Biochemist: The target is the bacterial heat shock protein HspR: MCDYDEPLYLISVVAKILGVHPQTLRQYEKEGLIEPSRTDGKMRLYSQRDMDKIKTILRLTRDMGVNLAGVDIILRLKEKLDELDNLNKELQDALHKHSKNTKTPTKNLNTPTNFYELILFKK

The starting binder is: SPEIKEIKKILRRALKAAKKLFEGLSDSQRKAADLLTDMVEETFKKAEATENEYIQEKYLELIALTIALLFALAAYYKKEEKKKKKKNN

This is the structural model for those sequences.
């Protein structure tokens, strides 16, 4: 139904779904860990991407004892990895298109799945 | 390239050294190390599968940064353990 990046959820809904106090979500925004969209009336709206990011922050802090500075670094490293995976895919696609004749299977090394689910549940 | 091969060798030694710093820490703290180690290993696989040397070097750069984070986390966790022992004394 929803686009992954479409901002749909109010702070109260996010807090209820994820079991977190709304002030915690405001703290994450203040620290630059999340950047929810704003309505015309300046109300915060969260996307599914924002929800998954908050879930990751909660796992790093509550389950692993990582402080917020460490969480910021981890999230930035993940973002850079995702960007690099996308760039690699784009270069592979461009080389395939330019070559015309290559039937080399497109290797999609960039997985759009939740990174922590992949790592934790992979064999 | 011989330069990339040497960089990979250095990075694997650094990863091994960083992992040793987590021995003796709690299960939850080692879980953080396991998460970052898995990220490093998967990124090594991507770097090895990549034919573009620029992209390969960028993957190795991310590996180096992730290993640096492992060292920093180990230091942070050991500092927290010293605080607990100091309170108990």
């Amino acid at each position: 139904m929803c686009d992954y990046d479409e901002p749909l959820y109010l702070i109260s809904v996010v807090a209820k779904i994820l079991g977190v106090h709304p002030q915690t979500l405001r703290q994450y925004e203040k620290e630059g860990l999340i950047e929810p969209s704003r309505t015309d009336g300046k109300m915060r709206l969260y996307s599914q991407r924002d929800m998954d990011k908050i879930k990751t922050i909660l796992r790093l802090t509550r389950d692993m004892g990582v402080n917020l500075a460490g969480v910021d670094i981890i999230l930035r490293l993940k973002e850079k990895l995702d960007e690099l995976d996308n760039l690699n895919k784009e270069l592979q696609d461009a080389l395939h298109k330019h070559s015309k004749n290559t039937k080399t299977p497109t290797k999609n090394l960039n997985t759009p799945t939740n990174f922590y689910e992949l790592i934790l549940f992979k064999k | 390239s011989p330069e990339i091969k040497e960089i990979k060798k250095i990075l694997r030694r650094a990863l091994k050294a960083a992992k040793k710093l987590f021995e003796g820490l709690s299960d939850s703290q080692r879980k953080a190390a396991d998460l970052l180690t898995d990220m490093v290993e998967e990124t090594f696989k991507k770097a090895e599968a990549t034919e573009n040397e620029y992209i390969q070097e960028k993957y190795l750069e991310l590996i180096a940064l992730t290993i640096a984070l492992l060292f920093a986390l180990a230091a942070y966790y050991k500092k927290e353990e010293k605080k607990k022992k100091k309170k108990n004394n």

Structural biologist: The structures and effects we discuss come from predictions, and real binding may differ.

Biochemist: The first candidate is K46→M. Binder K46, in helix 2, forms a salt bridge with target D85. What does the replacement do to binding?

Structural biologist: It is predicted to weaken binding greatly, and the binder has no reliable placement. Methionine is long but uncharged, so the lost pairing with D85 is the likely cause.

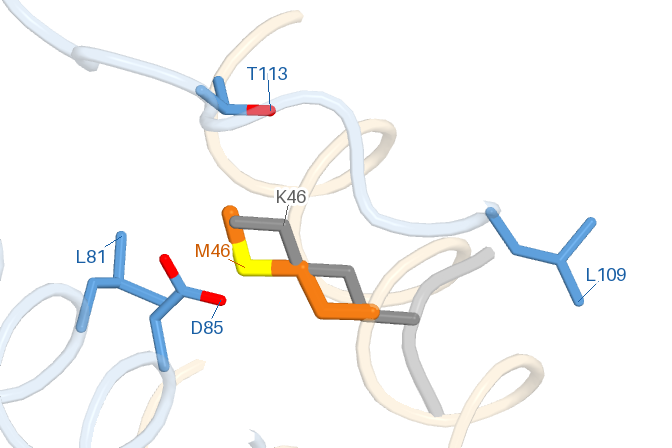
K46→M near target L81 and D85, with the old side chain gray, the new one orange and target residues blue. In every panel, a dashed line is a polar contact in that particular model; some don't hold up in repeat predictions, and the text doesn't count them.

Biochemist: With K46→H at that same salt bridge, is binding tightened or loosened?

Structural biologist: Loosened, by the look of the prediction. H46 meets target N110 and T113 instead of D85, and binder M39 loses target L81. Histidine is shorter and mostly neutral, probably a poor substitute for lysine here.

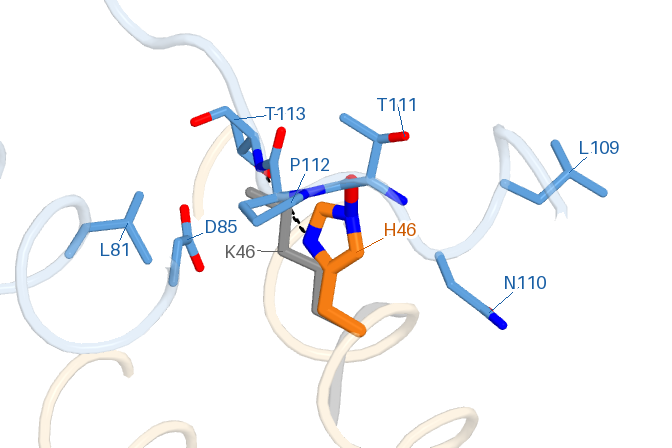
K46→H with target D85, N110 and T113.

Biochemist: Next is E42→L + K58→D + Y59→R + T66→V. In helix 3, binder K58 and Y59 lie against target L84, Y59 also touches L81 and hydrogen-bonds to D85, and T66 grazes L77. Binder E42 has no regular partner. Does this disrupt association?

Structural biologist: Yes, severe disruption is predicted, with no dependable bound arrangement. Trading an aromatic ring for a charge beside target leucines may be costly, but the replacements cannot be judged separately.

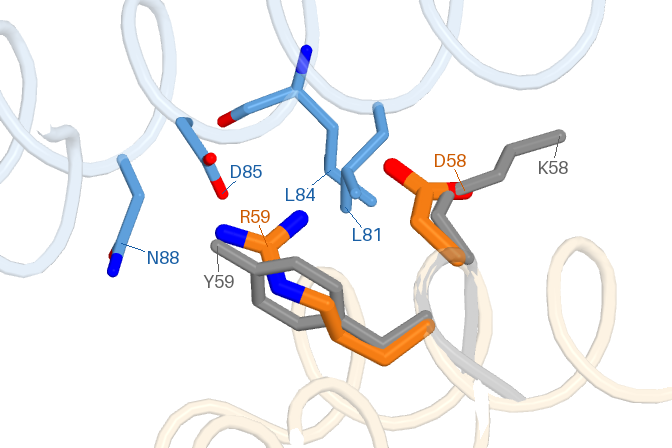
Y59→R + K58→D, overlaid on the parent's pose, with target L81, L84 and D85.

Biochemist: If the binder carried L35→I + T43→N + K46→M + I55→L, would binding get stronger? Its L35 contacts target M64 and I119, T43 brushes L81, K46 pairs with D85, and I55 nestles among L84, L87, N88 and L91.

Structural biologist: No, it is expected to weaken sharply, and the complex becomes uncertain. K46→M does that alone, so we learn little about the others.

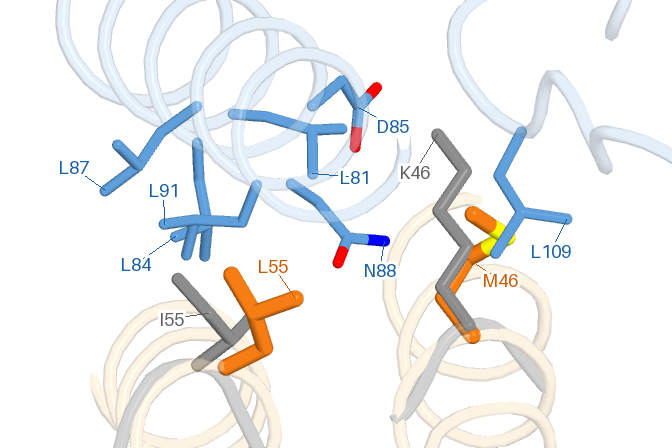
I55→L + K46→M, overlaid on the parent's pose, with target L84, D85, L87 and L91.

Biochemist: Binder N52, in the loop between helices 2 and 3, only skims target L91. Where does N52→L stand relative to the parent sequence?

Structural biologist: Ahead in predicted binding, so it becomes the parent sequence. The binder shifts, and L52 settles against target L91, Q92 and L95. Leucine probably covers this largely nonpolar stretch of helix better than a polar amide does.

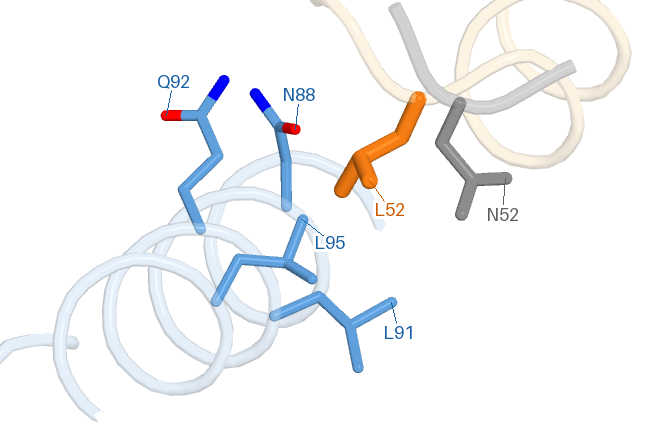
N52→L with target L91, Q92 and L95.

Biochemist: What does S28→N + L52→A do? Binder S28, in helix 2, lightly touches target D63 and M64, and L52 has the contacts you just described.

Structural biologist: It weakens predicted binding. N28 rests against target D63, but A52 holds no lasting contact. Alanine seems too short to reach the leucines, though the replacement at 28 may contribute.

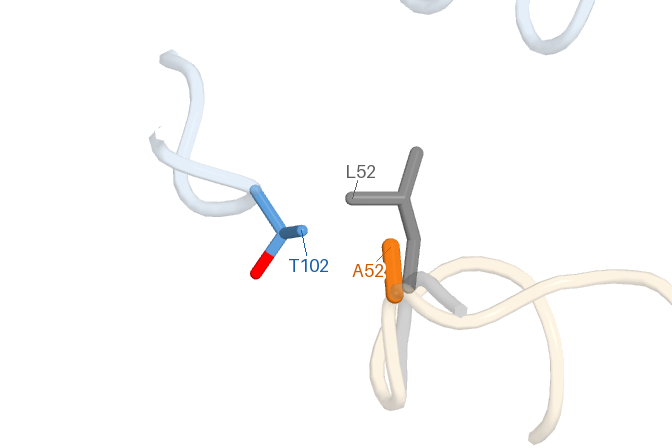
L52→A, with the old binder overlaid on the new pose, and target T102.

Biochemist: With I55→Y + L69→N, is binding tightened or loosened? Both sit in helix 3, I55 against target L84, L87, N88 and L91, and L69 against I73 and I74.

Structural biologist: Much loosened, according to the model, which cannot place the binder with confidence. Tyrosine may crowd its site, and asparagine offers little to the target's isoleucines. Either could be responsible.

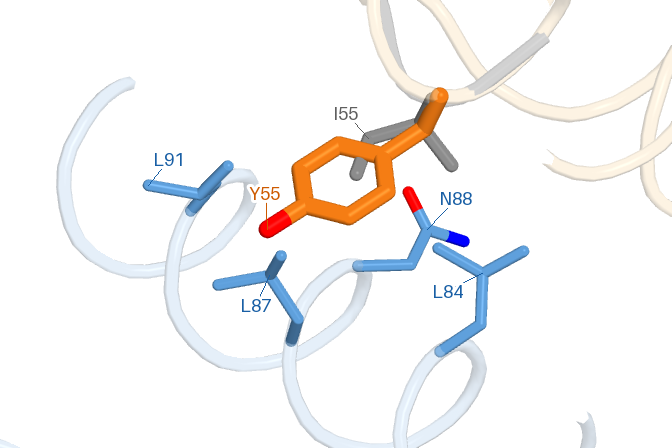
I55→Y, overlaid on the parent's pose, with target L84, L87, N88 and L91.

Biochemist: Binder L65, also in helix 3, leans on target L77. Does L65→H disrupt association?

Structural biologist: Yes, heavily, in the prediction. The binder moves, and H65 finds no consistent partner. The ring apparently gives up the contact with L77 and gains nothing in exchange.

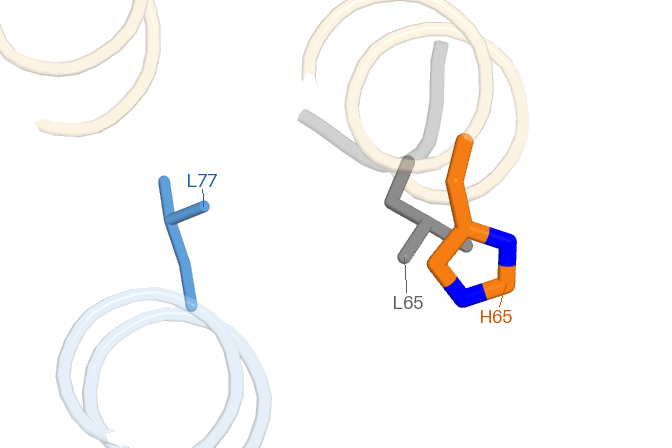
L65→H with target L77.

Biochemist: Binder L62 lies against target K80 and L81. Would L62→F make binding stronger?

Structural biologist: No, it is predicted to weaken instead. F62 touches target L77 and L81 but leaves K80, and binder I55 loses target L84. The larger ring may disturb how the helices fit together.

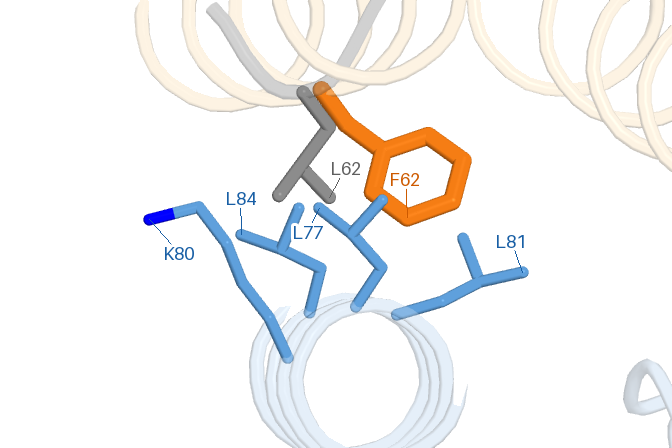
L62→F with target L77, K80, L81 and L84.

Biochemist: Where does S28→I + L52→Q stand? Binder S28 is at the fringe of target D63 and M64, while L52 covers L91, Q92 and L95.

Structural biologist: Far behind the parent sequence in modelled binding. The pose changes, I28 meets target M64 while binder K31 leaves it, and Q52 only grazes target N88 and L95. This fits a preference for leucine at 52, although position 28 again changes too.

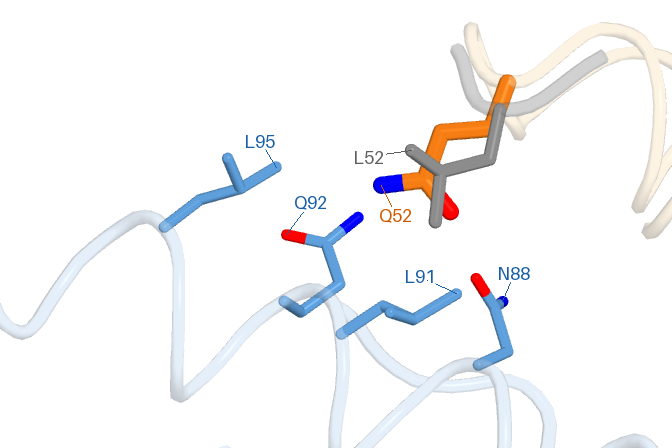
L52→Q with target N88, L91, Q92 and L95.

Biochemist: What about L52→S + Y59→I? Binder L52 sits on that same patch, and Y59 contacts target L81 and L84 while hydrogen-bonding to D85. What happens to binding?

Structural biologist: It is computed to fall steeply, leaving no trustworthy pose. Serine is small and polar, and isoleucine cannot make tyrosine's hydrogen bond, so both ends of this pair plausibly cost something.

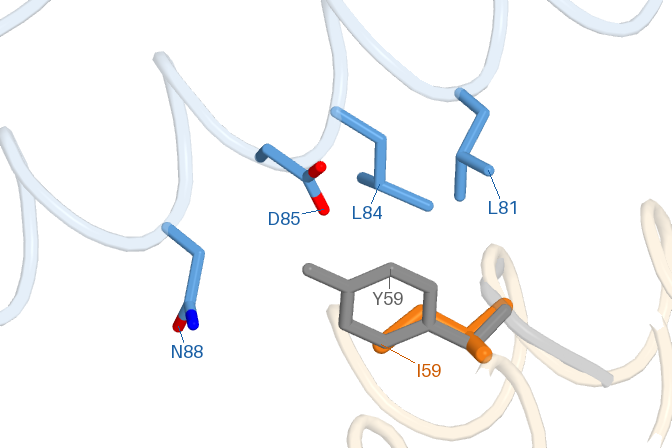
Y59→I, overlaid on the parent's pose, with target L81, L84 and D85.

Biochemist: Take S28→Y + A32→F + E51→L + L62→V. Binder S28 brushes target D63 and M64, A32 sits against M64, E51 skims Q92, and L62 contacts K80 and L81. Tightened or loosened?

Structural biologist: Greatly loosened, the prediction suggests, and the binder's position is unresolved. New aromatic rings could overcrowd the area around target M64, and valine shortens the reach from 62, but no single cause is established.

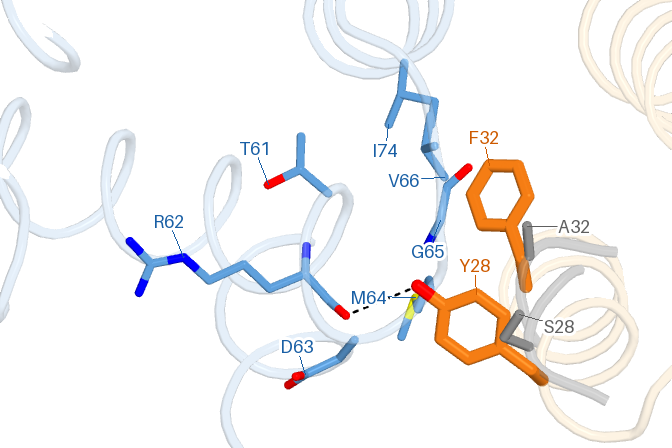
S28→Y + A32→F with target D63, M64, G65 and V66.

Biochemist: In the current parent, binder L35 in helix 2 contacts target M64. Does L35→Y disrupt association?

Structural biologist: No, predicted association is about the same, and the parent sequence stays. Y35 reaches target R59 and L60 as well as M64. Binder M39 gains target K78, while binder K31 loses M64. There seems to be room for the ring, but extra contacts need not bring a net benefit.

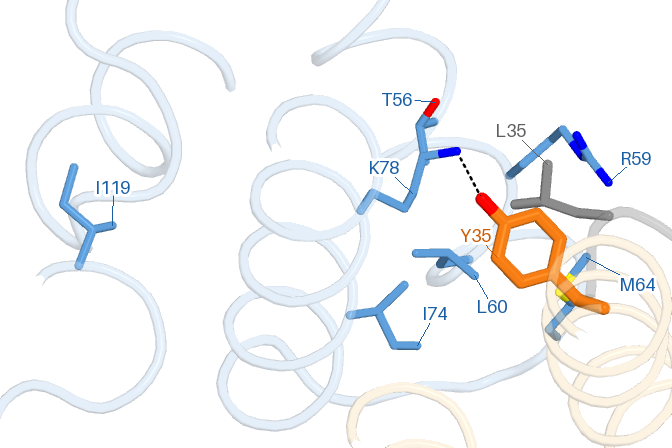
L35→Y with target R59, L60 and M64.

Biochemist: Binder A32 also rests on target M64. If the binder carried A32→T, would binding get stronger?

Structural biologist: No, it is expected to weaken a great deal. T32 hydrogen-bonds to the target's M64 backbone and touches V66, while binder K31 loses M64. Those contacts hardly explain so large a drop. Perhaps space is tight, and threonine also suits a helix less well than alanine.

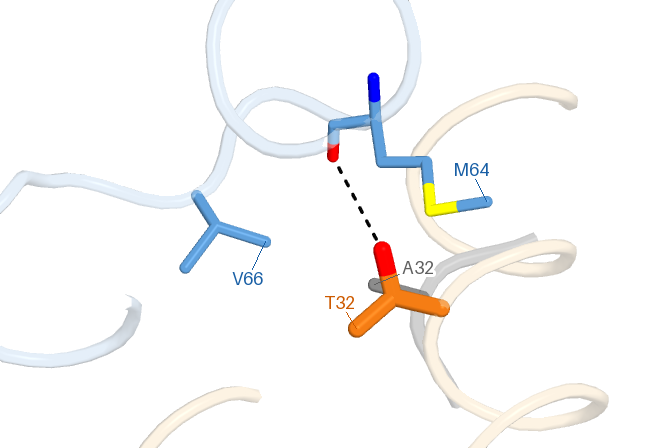
A32→T with target M64 and V66.

Biochemist: Where does A14→Q + L65→E stand? Binder A14, in helix 1, makes no regular target contact, and L65 lies against target L77.

Structural biologist: Ahead in predicted binding, and both replacements enter the parent sequence. E65 keeps touching target L77 and adds a salt bridge to K80. Binder L62 gains target L77, and binder Y77 gains target G65. Unlike histidine, glutamate offers a flexible stem and a complementary charge. That is the likelier explanation, since Q14 still has no partner, but neither replacement appears alone.

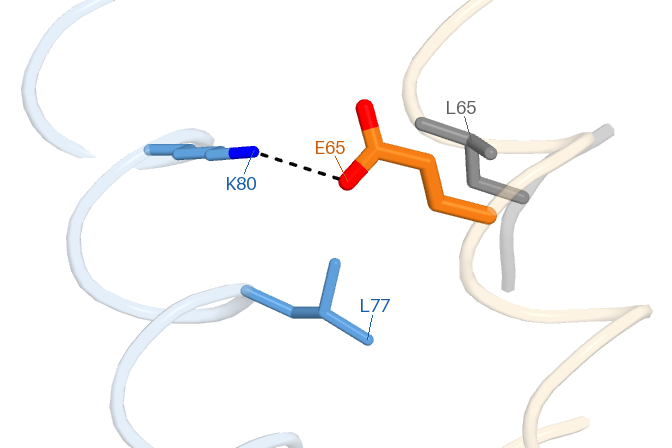
L65→E with target L77 and K80.

Biochemist: What does Q14→L + T50→A + Y76→Q + Y77→M do? Binder Q14 has no partner, and loop residue T50 hydrogen-bonds to target N88. Late in helix 3, Y76 contacts target N67, while Y77 touches G65 and hydrogen-bonds to the M64 backbone.

Structural biologist: It weakens binding in the model. L14 remains unengaged, A50 and Q76 only brush target N88 and N67 respectively, and M77 moves onto V66. Both hydrogen bonds disappear. The tyrosines may help hold the target's loop, though their share is not isolated.

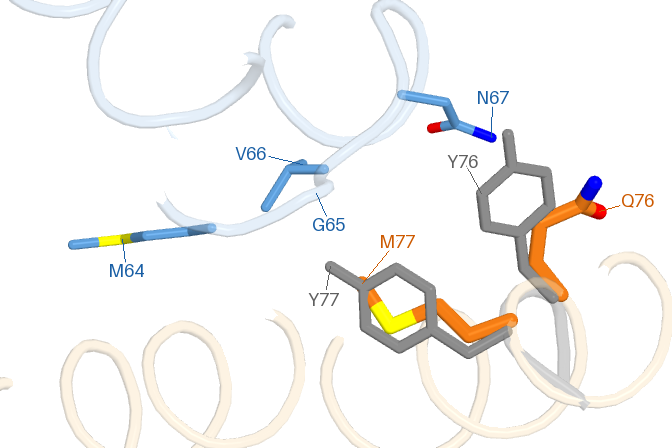
Y77→M + Y76→Q, with the old binder overlaid on the new pose, and target M64, G65, V66 and N67.

Biochemist: With Q29→H + L35→Y + L69→F + L70→M, is binding tightened or loosened? Binder Q29 grazes target M64, L35 rests against it, L69 contacts I73 and I74, and L70 has no steady partner.

Structural biologist: Tightened, by the look of the prediction, and all four join the parent sequence. F69 extends to target G70 while keeping I73 and I74, and Y35 spans R59, L60 and M64. H29 and M70 engage no more than their predecessors.

The pose also shifts. Binder S28, M39 and T43 gain target M64, K78 and L81 respectively, while binder K31, M39 and E65 lose M64, L81 and L77. Since L35→Y alone is neutral in an earlier parent, F69 filling space beside the target's glycine is a plausible explanation, but only the combination shows a gain.

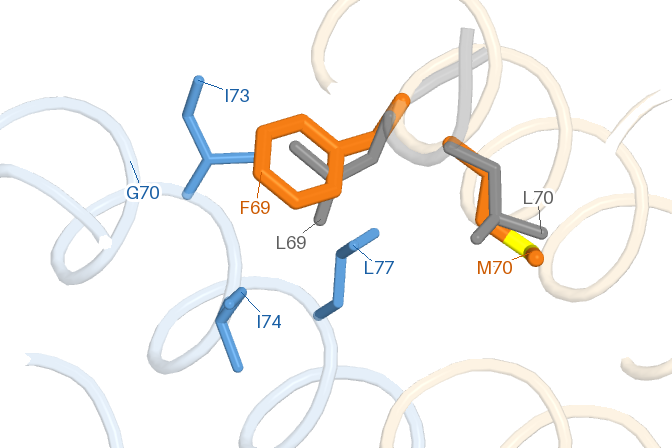
L69→F + L70→M with target G70, I73, I74 and L77.

Biochemist: Binder T50 hydrogen-bonds to target N88. Does T50→A alone disrupt association?

Structural biologist: No, predicted association is essentially unaffected, and the parent keeps T50. A50 only skims target N88, and binder T43 loses target L81. This hydrogen bond seems dispensable, which suggests that the earlier setback involving T50→A comes from its companion replacements.

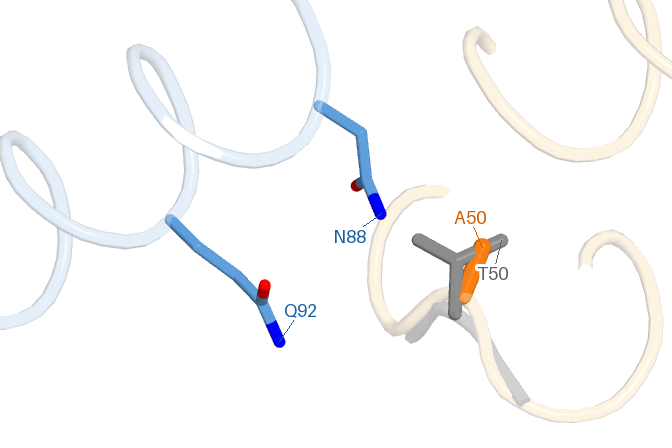
T50→A with target N88 and Q92.

Biochemist: Which design is best overall?

Structural biologist: The one carrying A14→Q + Q29→H + L35→Y + N52→L + L65→E + L69→F + L70→M. Its predicted binding is far better than the starting binder's, and its interface is modelled with confidence. Its sequence is: SPEIKEIKKILRRQLKAAKKLFEGLSDSHRKAADYLTDMVEETFKKAEATELEYIQEKYLELIAETIAFMFALAAYYKKEEKKKKKKNN

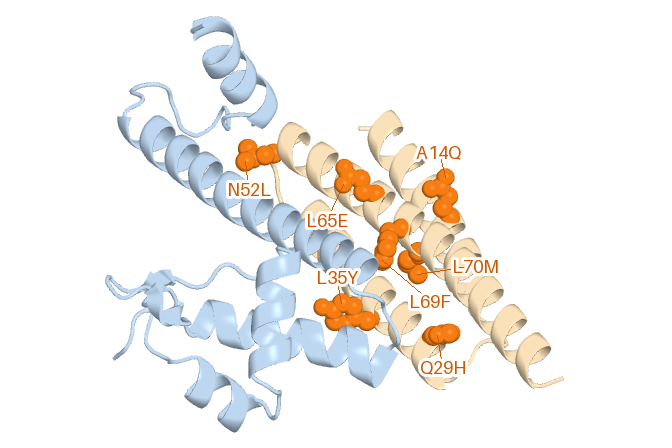
The final complex, with the target pale blue, the binder pale orange and side chains that differ from the start as orange spheres.

Biochemist: So what does this target want from a binder?

Structural biologist: The predictions favor nonpolar side chains from helices 2 and 3 and their connecting loop, laid along the target's helical surface. Leucine at binder 52, against target L91 and L95, is the clearest single gain. Binder I55, Y59 and L62 cover the target's leucines from L77 to L91, and F69 covers G70, I73 and I74. Near target M64, they favor a small alanine at binder 32 and accept leucine or tyrosine at 35.

They also favor matched charges: binder K46 with target D85 and, less certainly, binder E65 with target K80. Binder Y59, Y76 and Y77 hydrogen-bond to target D85, N67 and the M64 backbone respectively, and seem worth keeping, though they are only replaced in combinations.

The predictions argue against removing the charge at binder 46, or placing threonine at 32, phenylalanine at 62 or histidine at 65. Combinations with small or polar residues at 52 also fare poorly. A hydrogen bond alone is no assurance of better predicted binding, as positions 32 and 50 show.